# Nanobody variants against 50S ribosomal protein L7ae

Target, 50S ribosomal protein L7ae: MKNNEEKIYSFLGLAMRAGKIVSGDDSTLLELRRGNIKLVIIADDASDNTKKLFKDKSSFRNIPYVNFSTKLQLGLSLGKAPRAVLGIKDQGFSDKIMELINSMNK

Starting nanobody, numbered sequentially along the chain: EVQLLESGGGEVQPGGSLRLSCAASGFTLSGYLTSWYRQAPGKQREWVSVIWPDGDTFYAESVKGRFTISRDNAKNTLYLQMSSLRAEDTAVYYCVRDSLKYRSGLYFPFDYWGQGTLVTVKP

Predicted starting complex, target first:
């Protein structure tokens, strides 16, 4: 169980260093509108307004989204301040992240 | 002391092959997520491939089918076998240990990078 969580946080760091992540509400929304986002990750402790906004915008564009982790942990994994929302810009990274998250929830 | 030492870079003709090596010391390579990155002149750093402690692998689409990441646990060495090389593969290649520290309920990134080895594919 902790192995999958560690795998996810490690992989998020790798994806950030690879330039495959945008983070923060404004930057993620901009890239989502531009069609550059393959997966939206929303912190479990994000506000209800943030959760609704990104759920609605992602659903409108048929972009998958998941709730995962906390703002503090997500920001830390990227070397950043707390982040309510991340956007994954690459399909391969998106697919692997979803696989890992789904495995953890089982 | 954690060290990652890349070798095997050099000049090669298009269509050629090279094997990069990354000798690890100060830690057991198979206990960590380890990866290759590359940086071409004037470009941003690009992820190439990753191998997980359990041996699972993943590749950037641009190298899939041409590059193979592997690990020799007895030698504590990470490899990148490159084949069908193209001019766009010219870059400095880096070996990276992606790791975490767990402290106060949080996972902190704590990665190490090698110095890199230059691969030049002649036009």
């Amino acid at each position: 169980m902790k192995n999958n969580e560690e795998k996810i946080y490690s992989f998020l760091g790798l994806a950030m260093r690879a330039g495959k992540i945008v983070s923060g509400d404004d930057s993620t929304l901009l890239e989502l509108r531009r069609g550059n986002i393959k997966l939206v990750i929303i912190a479990d402790d994000a506000s209800d307004n943030t959760k609704k906004l990104f759920k609605d915008k992602s659903s409108f564009r048929n972009i998958p989204y998941v709730n995962f982790s906390t703002k503090l942990q997500l920001g830390l994994s990227l070397g950043k301040a707390p982040r309510a929302v991340l956007g994954i810009k690459d399909q391969g990274f998106s697919d692997k992240i979803m696989e890992l998250i789904n495995s953890m929830n089982k | 002391e954690v060290q990652l030492l890349e070798s095997g870079g050099g000049e090669v003709q298009p269509g050629g092959s090279l094997r990069l090596s990354c000798a690890a010391s100060g830690f057991t390579l198979s206990g960590y997520l380890t990866s290759w990155y590359r940086q071409a002149p004037g470009k941003q750093r690009e992820w190439v491939s990753v191998i997980w402690p359990d041996g699972d692998t993943f590749y950037a689409e641009s190298v899939k089918g041409r590059f193979t990441i592997s690990r020799d646990n007895a030698k504590n060495t990470l490899y990148l076998q490159m084949s069908s090389l193209r001019a766009e593969d010219t870059a400095v290649y880096y070996c990276v240990r992606d790791s975490l520290k767990y402290r106060s309920g949080l996972y902190f990134p704590f990665d190490y990078w090698g110095q890199g080895t230059l691969v030049t594919v002649k036009p």

All structures and outcomes here were computed by a predictive model rather than measured, and real binding may differ.

## P109H

The first candidate, P109H in CDR3, scored about level with the starting design, which remained the parent sequence. Proline had rested against target L76 and S77, whereas histidine lay against target S10. One contact may have made up for the others.

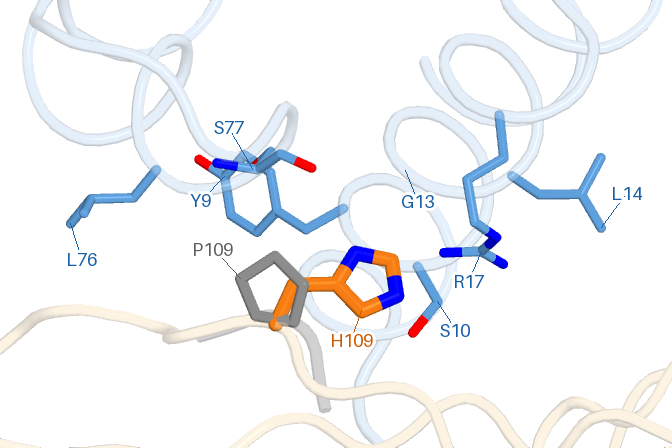
P109H, with the old side chain in gray, the new one in orange and target residues, including S10, L76 and S77, in blue. Only one of the repeated predictions is pictured each time, with dashes for its possible hydrogen bonds; some don't hold up in repeat predictions, and the text doesn't count them.

## F108Y

The CDR3 mutation F108Y was predicted to stabilize the complex greatly, and it was carried forward. Both rings packed against target L76, and the added hydroxyl had no evident partner, so the contacts did not explain the gain.

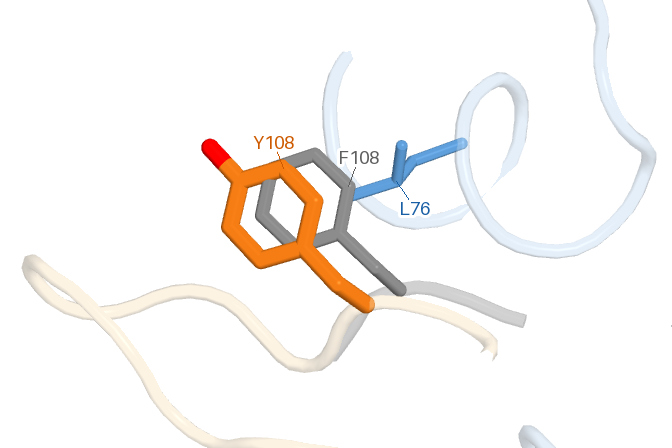
F108Y beside target L76.

## F58H

F58H, in CDR2, made little difference to the score and was not kept. Phenylalanine had touched target F11, G92 and K96. Histidine exchanged F11 for target F93 and hydrogen-bonded to the G92 backbone, while binder W52 lost contact with target K7. A smaller, polar ring seemed able to do much the same job.

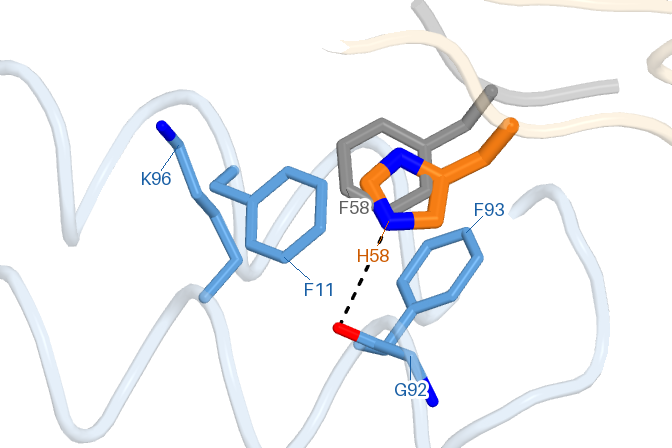
F58H among target F11, G92, F93 and K96.

## Y107L

With Y107L in CDR3, the candidate was far inferior to the parent sequence by the score. Tyrosine had spanned target E5, E6, Y9 and Q73. Leucine kept the hydrogen bond from its backbone to Q73 but packed only against E6 and Y9, and binder W52 parted from target L100. A branched aliphatic side chain probably covered this surface less well than the broad ring.

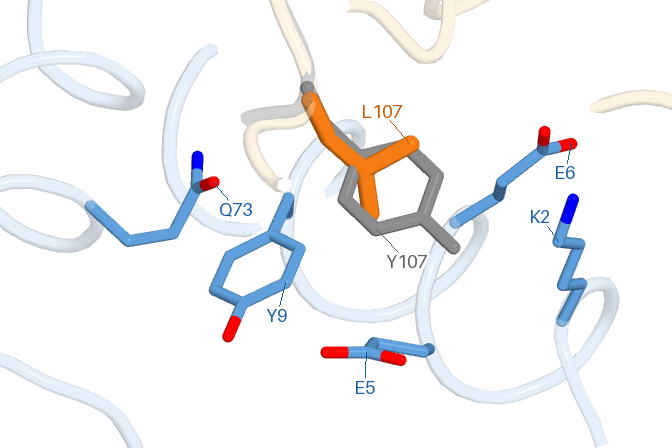
Y107L with target E5, E6, Y9 and Q73.

## L33E

Introducing L33E into CDR1 was predicted to destabilize the complex. Leucine had only grazed target K7, S10 and F11. Glutamate formed a hydrogen bond to S10, and binder D54 gained a salt bridge to K7, but binder W47 and W52 lost their contacts with target A18 and L100, respectively. The lost packing, and the cost of drawing a charge out of water, may have outweighed the new polar bonds.

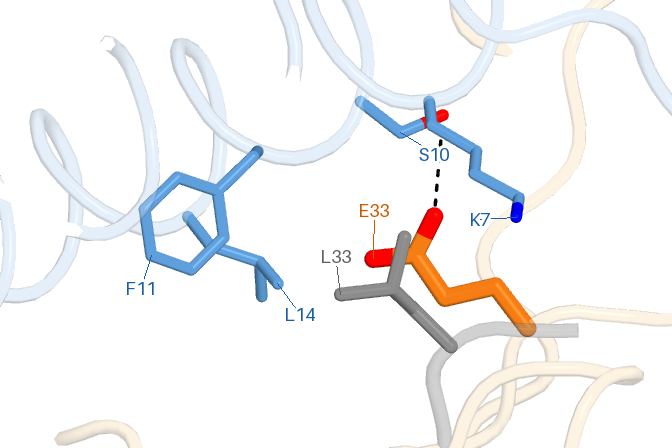
L33E near target K7, S10, F11 and L14.

## L100N

The binder's CDR3 mutation L100N left the score essentially unchanged, and the parent sequence stood. Leucine had leaned on target E6 and Y9, while asparagine merely brushed target S10 in a shifted binding pose.

Binder L106 came away from target L72 and Q73, and binder Y107 from target E6. In return, binder L33 reached target L14, binder W52 hydrogen-bonded to the backbone of target K7, and binder D54 paired with that lysine's charge. The rearrangement appeared to offset the losses.

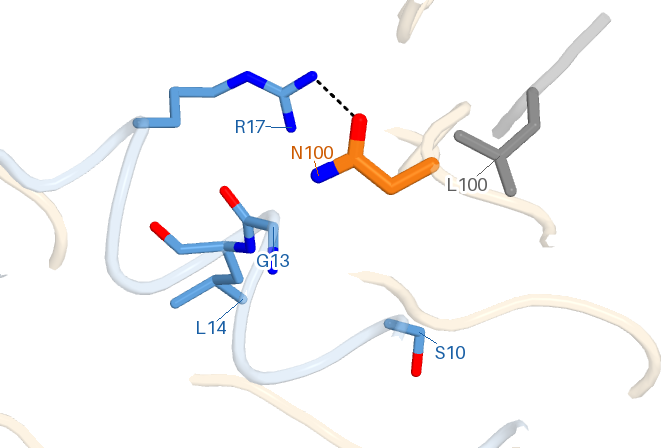
L100N, with the old binder laid onto the new pose, near target S10, G13, L14 and R17.

## L100Q

At the same binder position, L100Q proved inferior by the score. Glutamine gave up target E6, packed against target Y9 and S10, and made two hydrogen bonds, one to the Y9 backbone and one from its own backbone to S10. Binder W52 also lost target L100. Since an amide already bonds well with water, the new bonds may have been too little compensation for the leucine.

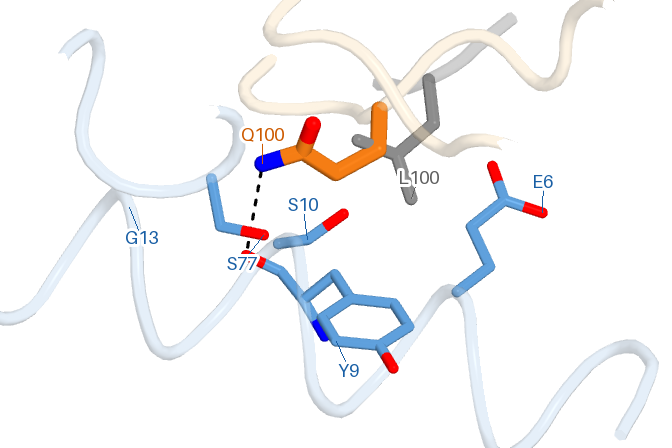
L100Q alongside target E6, Y9 and S10.

## S104G

By the score, S104G in CDR3 was superior, and it joined F108Y in the parent sequence. Neither serine nor glycine made a lasting contact with the target, so the interface offered no direct explanation. Glycine permits backbone angles that other residues disfavor and might have eased the loop into its bound shape.

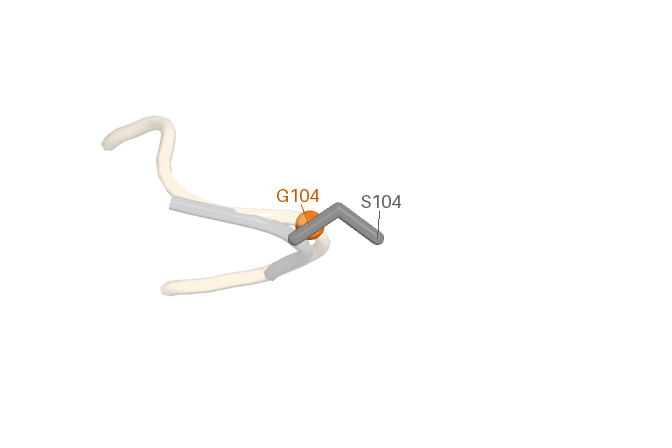
S104G, with no target residue close enough to be drawn.

## Y107N

The candidate carrying Y107N in CDR3 was predicted to destabilize the complex. Tyrosine's packing against target E6, Y9 and Q73 disappeared, along with its backbone hydrogen bond, and asparagine found no consistent partner. The nanobody shifted, separating binder L33 from target F11 and binder Y37 from target R17. New salt bridges from binder D54 and D56 to target K7 may have helped keep the penalty smaller than with leucine.

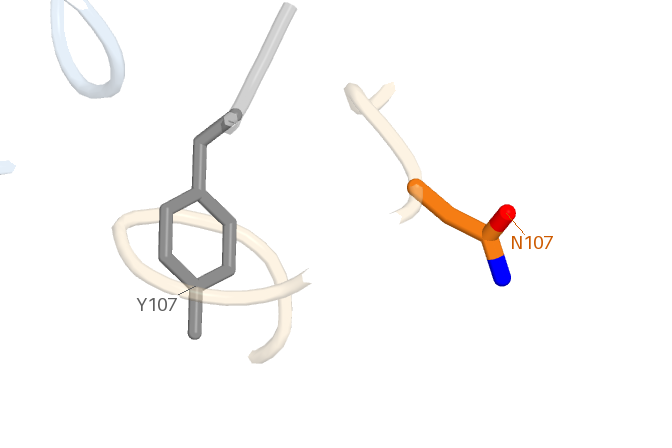
Y107N, with the old binder laid onto the new pose and no target residue near enough to show.

## L106W

L106W, also in CDR3, was markedly inferior by the score. Leucine had fitted against target L72, Q73 and L76, and tryptophan retained only the two leucines. Binder L33 lost target F11, binder W52 lost target L100, and binder Y37 lost its hydrogen bond to target R17. Although binder D54 gained target K7 and binder L100 gained target S10, the bulky indole seemed to disturb the fit well beyond its own site.

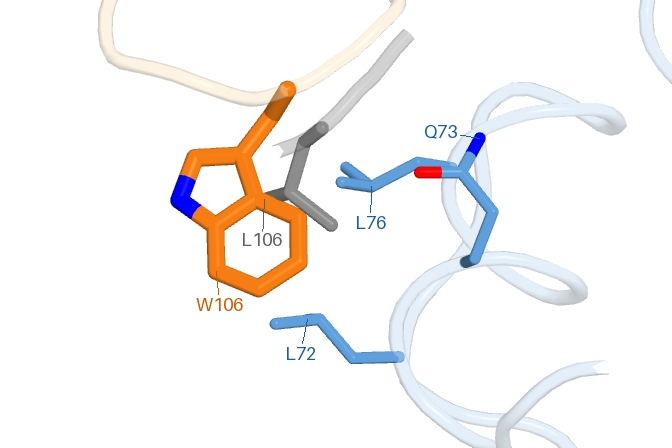
L106W against target L72, Q73 and L76.

## D111E

Lengthening an acidic CDR3 side chain with D111E was predicted to stabilize the complex, and this candidate became the parent sequence. Glutamate preserved aspartate's salt bridge to target R17 and also packed against the arginine. The extra methylene plausibly allowed a closer fit, enough to outweigh binder F58 losing touch with target F11.

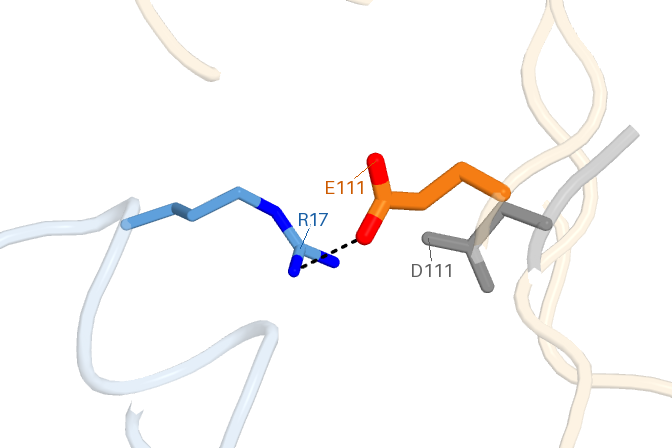
D111E next to target R17.

## W52Y

The CDR2 mutation W52Y was inferior to the new parent sequence by the score. Tyrosine touched the same target residues as tryptophan, namely K7, F11, K96 and L100, and binder F58 regained target F11. The contacts alone did not account for the drop, though the larger indole may have buried this patch more fully.

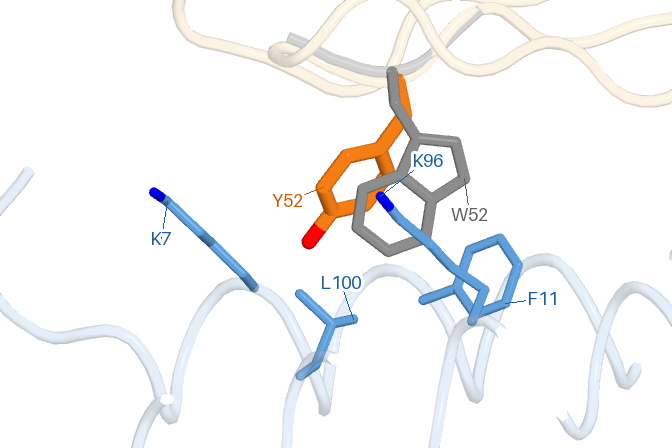
W52Y among target K7, F11, K96 and L100.

## D98L

D98L, in CDR3, was predicted to destabilize the complex severely. Aspartate had formed a salt bridge with target R17, and leucine settled against target L14 instead. The hydrogen bond from binder Y37 to R17 also went, as did the contact between binder P109 and target S77. Hydrophobic packing was apparently a poor substitute for the polar network around the arginine.

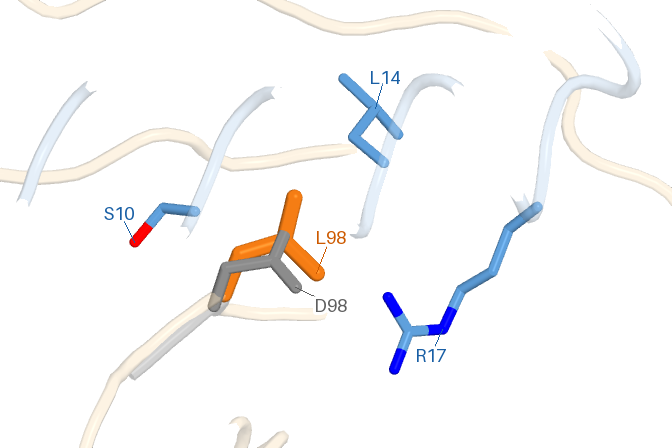
D98L near target S10, L14 and R17.

## E111K

Reversing a CDR3 charge with E111K made the candidate far inferior by the score. Where glutamate had packed and paired with target R17, lysine placed a second positive charge beside it, most likely turning attraction into repulsion. Binder P109 also lost target S77, while binder F58 picked up target F11.

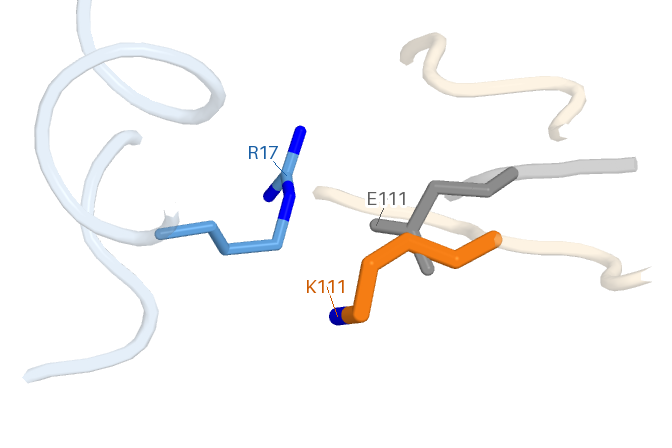
E111K beside target R17.

## G31S

In CDR1, G31S had no appreciable effect on the score and was not adopted. Glycine had made no persistent contact, and serine only skimmed target M1. The position seemed too peripheral for a small side chain to matter.

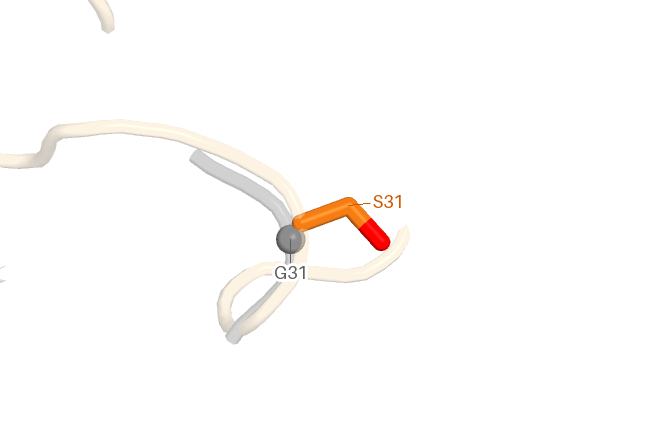
G31S, with no target residue within drawing distance.

## Y107Q

The CDR3 mutation Y107Q was predicted to destabilize the complex strongly. Glutamine held on to target Y9 and the backbone hydrogen bond to target Q73, but no longer packed against target E6 or Q73. Binder L33 lost target F11, binder W52 lost target L100, and binder Y37 lost its hydrogen bond to target R17.

Salt bridges from binder D54 and D56 to target K7, and a contact between binder F58 and target F11, did not rescue the candidate. With leucine, asparagine and glutamine all falling short, the position appeared to need the size and flat shape of tyrosine.

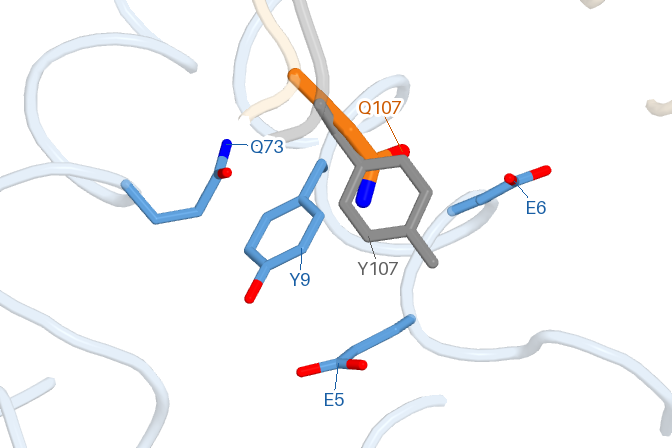
Y107Q with target E5, E6, Y9 and Q73.

## D98N

D98N in CDR3 came out inferior by the score. Asparagine is nearly the shape of aspartate but uncharged, and it traded the salt bridge to target R17 for glancing contacts with target S10 and L14. Binder E111 also stopped packing against R17. Together with D98L, this suggested that the negative charge itself mattered.

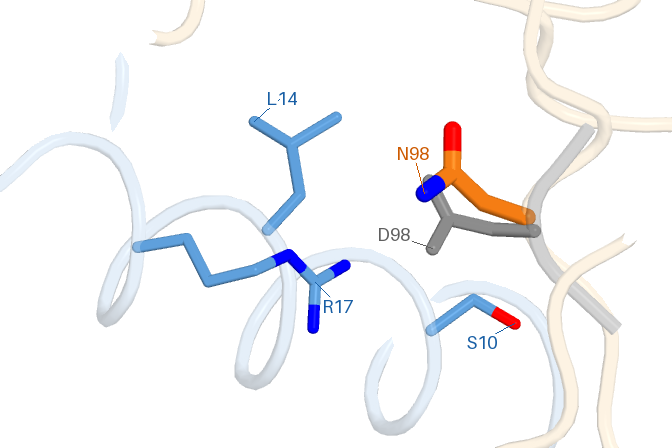
D98N near target S10, L14 and R17.

## F58T

Placing F58T in CDR2 was predicted to destabilize the complex. Phenylalanine had covered target G92, F93 and K96, of which threonine reached only F93. Binder W52 lost target K7, and binder P109 lost target S77. Given that histidine had been tolerated, the reach of a flat ring was probably what counted.

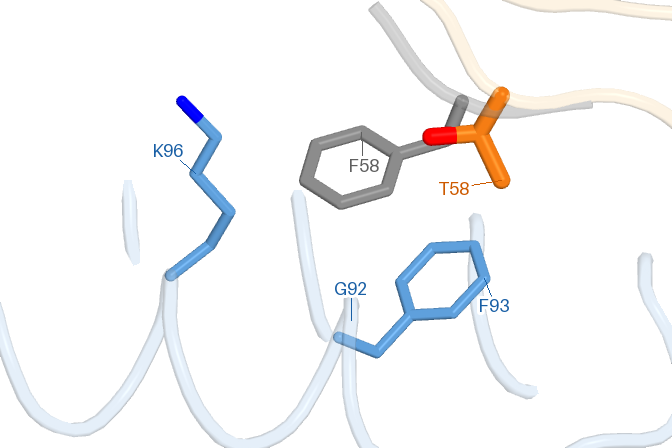
F58T beside target G92, F93 and K96.

## S104G, F108Y and D111E together

The best design carried S104G, F108Y and D111E, all in CDR3. It was far superior to the starting nanobody by the score, and its interface was predicted with confidence.

Final sequence: EVQLLESGGGEVQPGGSLRLSCAASGFTLSGYLTSWYRQAPGKQREWVSVIWPDGDTFYAESVKGRFTISRDNAKNTLYLQMSSLRAEDTAVYYCVRDSLKYRGGLYYPFEYWGQGTLVTVKP

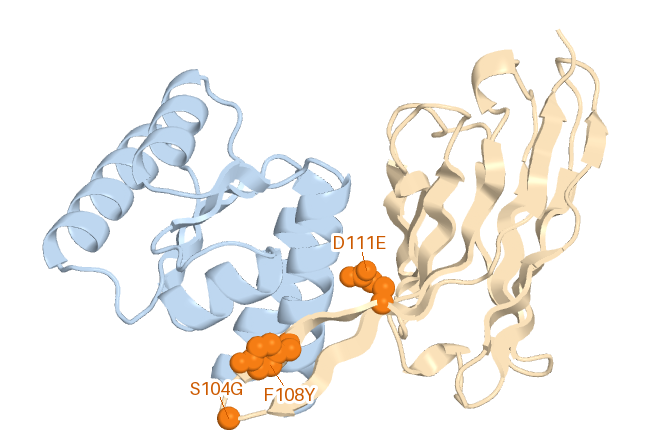
The whole final complex, with the target in pale blue, the binder in pale orange and the mutations S104G, F108Y and D111E as orange spheres.

## What the predictions favored against L7ae

The predictions favored negative charge around target R17. Binder D98 and E111 both formed salt bridges with it, and the binder's framework residue Y37 added a hydrogen bond and packing. Glutamate was preferred to aspartate at binder position 111, while reversing that charge or removing the one at position 98 was penalized.

Across target F11, L14, A18, F93 and K96, the modelled interface relied on large nonpolar side chains. Binder position 52 did better with tryptophan than tyrosine, and position 58 did better with a ring, phenylalanine or histidine, than with threonine. Binder W47 and V50 also packed here, and binder D54 and D56 paired with target K96, but none of these was varied.

Along target E6, Y9, L72, Q73 and L76, the favored CDR3 had leucine at position 106 and tyrosines at 107 and 108, with glycine at 104 away from the target surface. Histidine at binder position 109 and serine at 31 were tolerated without benefit, as was asparagine at 100, though with a shifted pose.

The predictions argued against tryptophan at binder position 106, smaller nonaromatic side chains at 107, glutamate at 33 and glutamine at 100. Several of those candidates gained hydrogen bonds or salt bridges and still scored lower, so the predictions generally favored preserving existing packing over trading it for new polar contacts.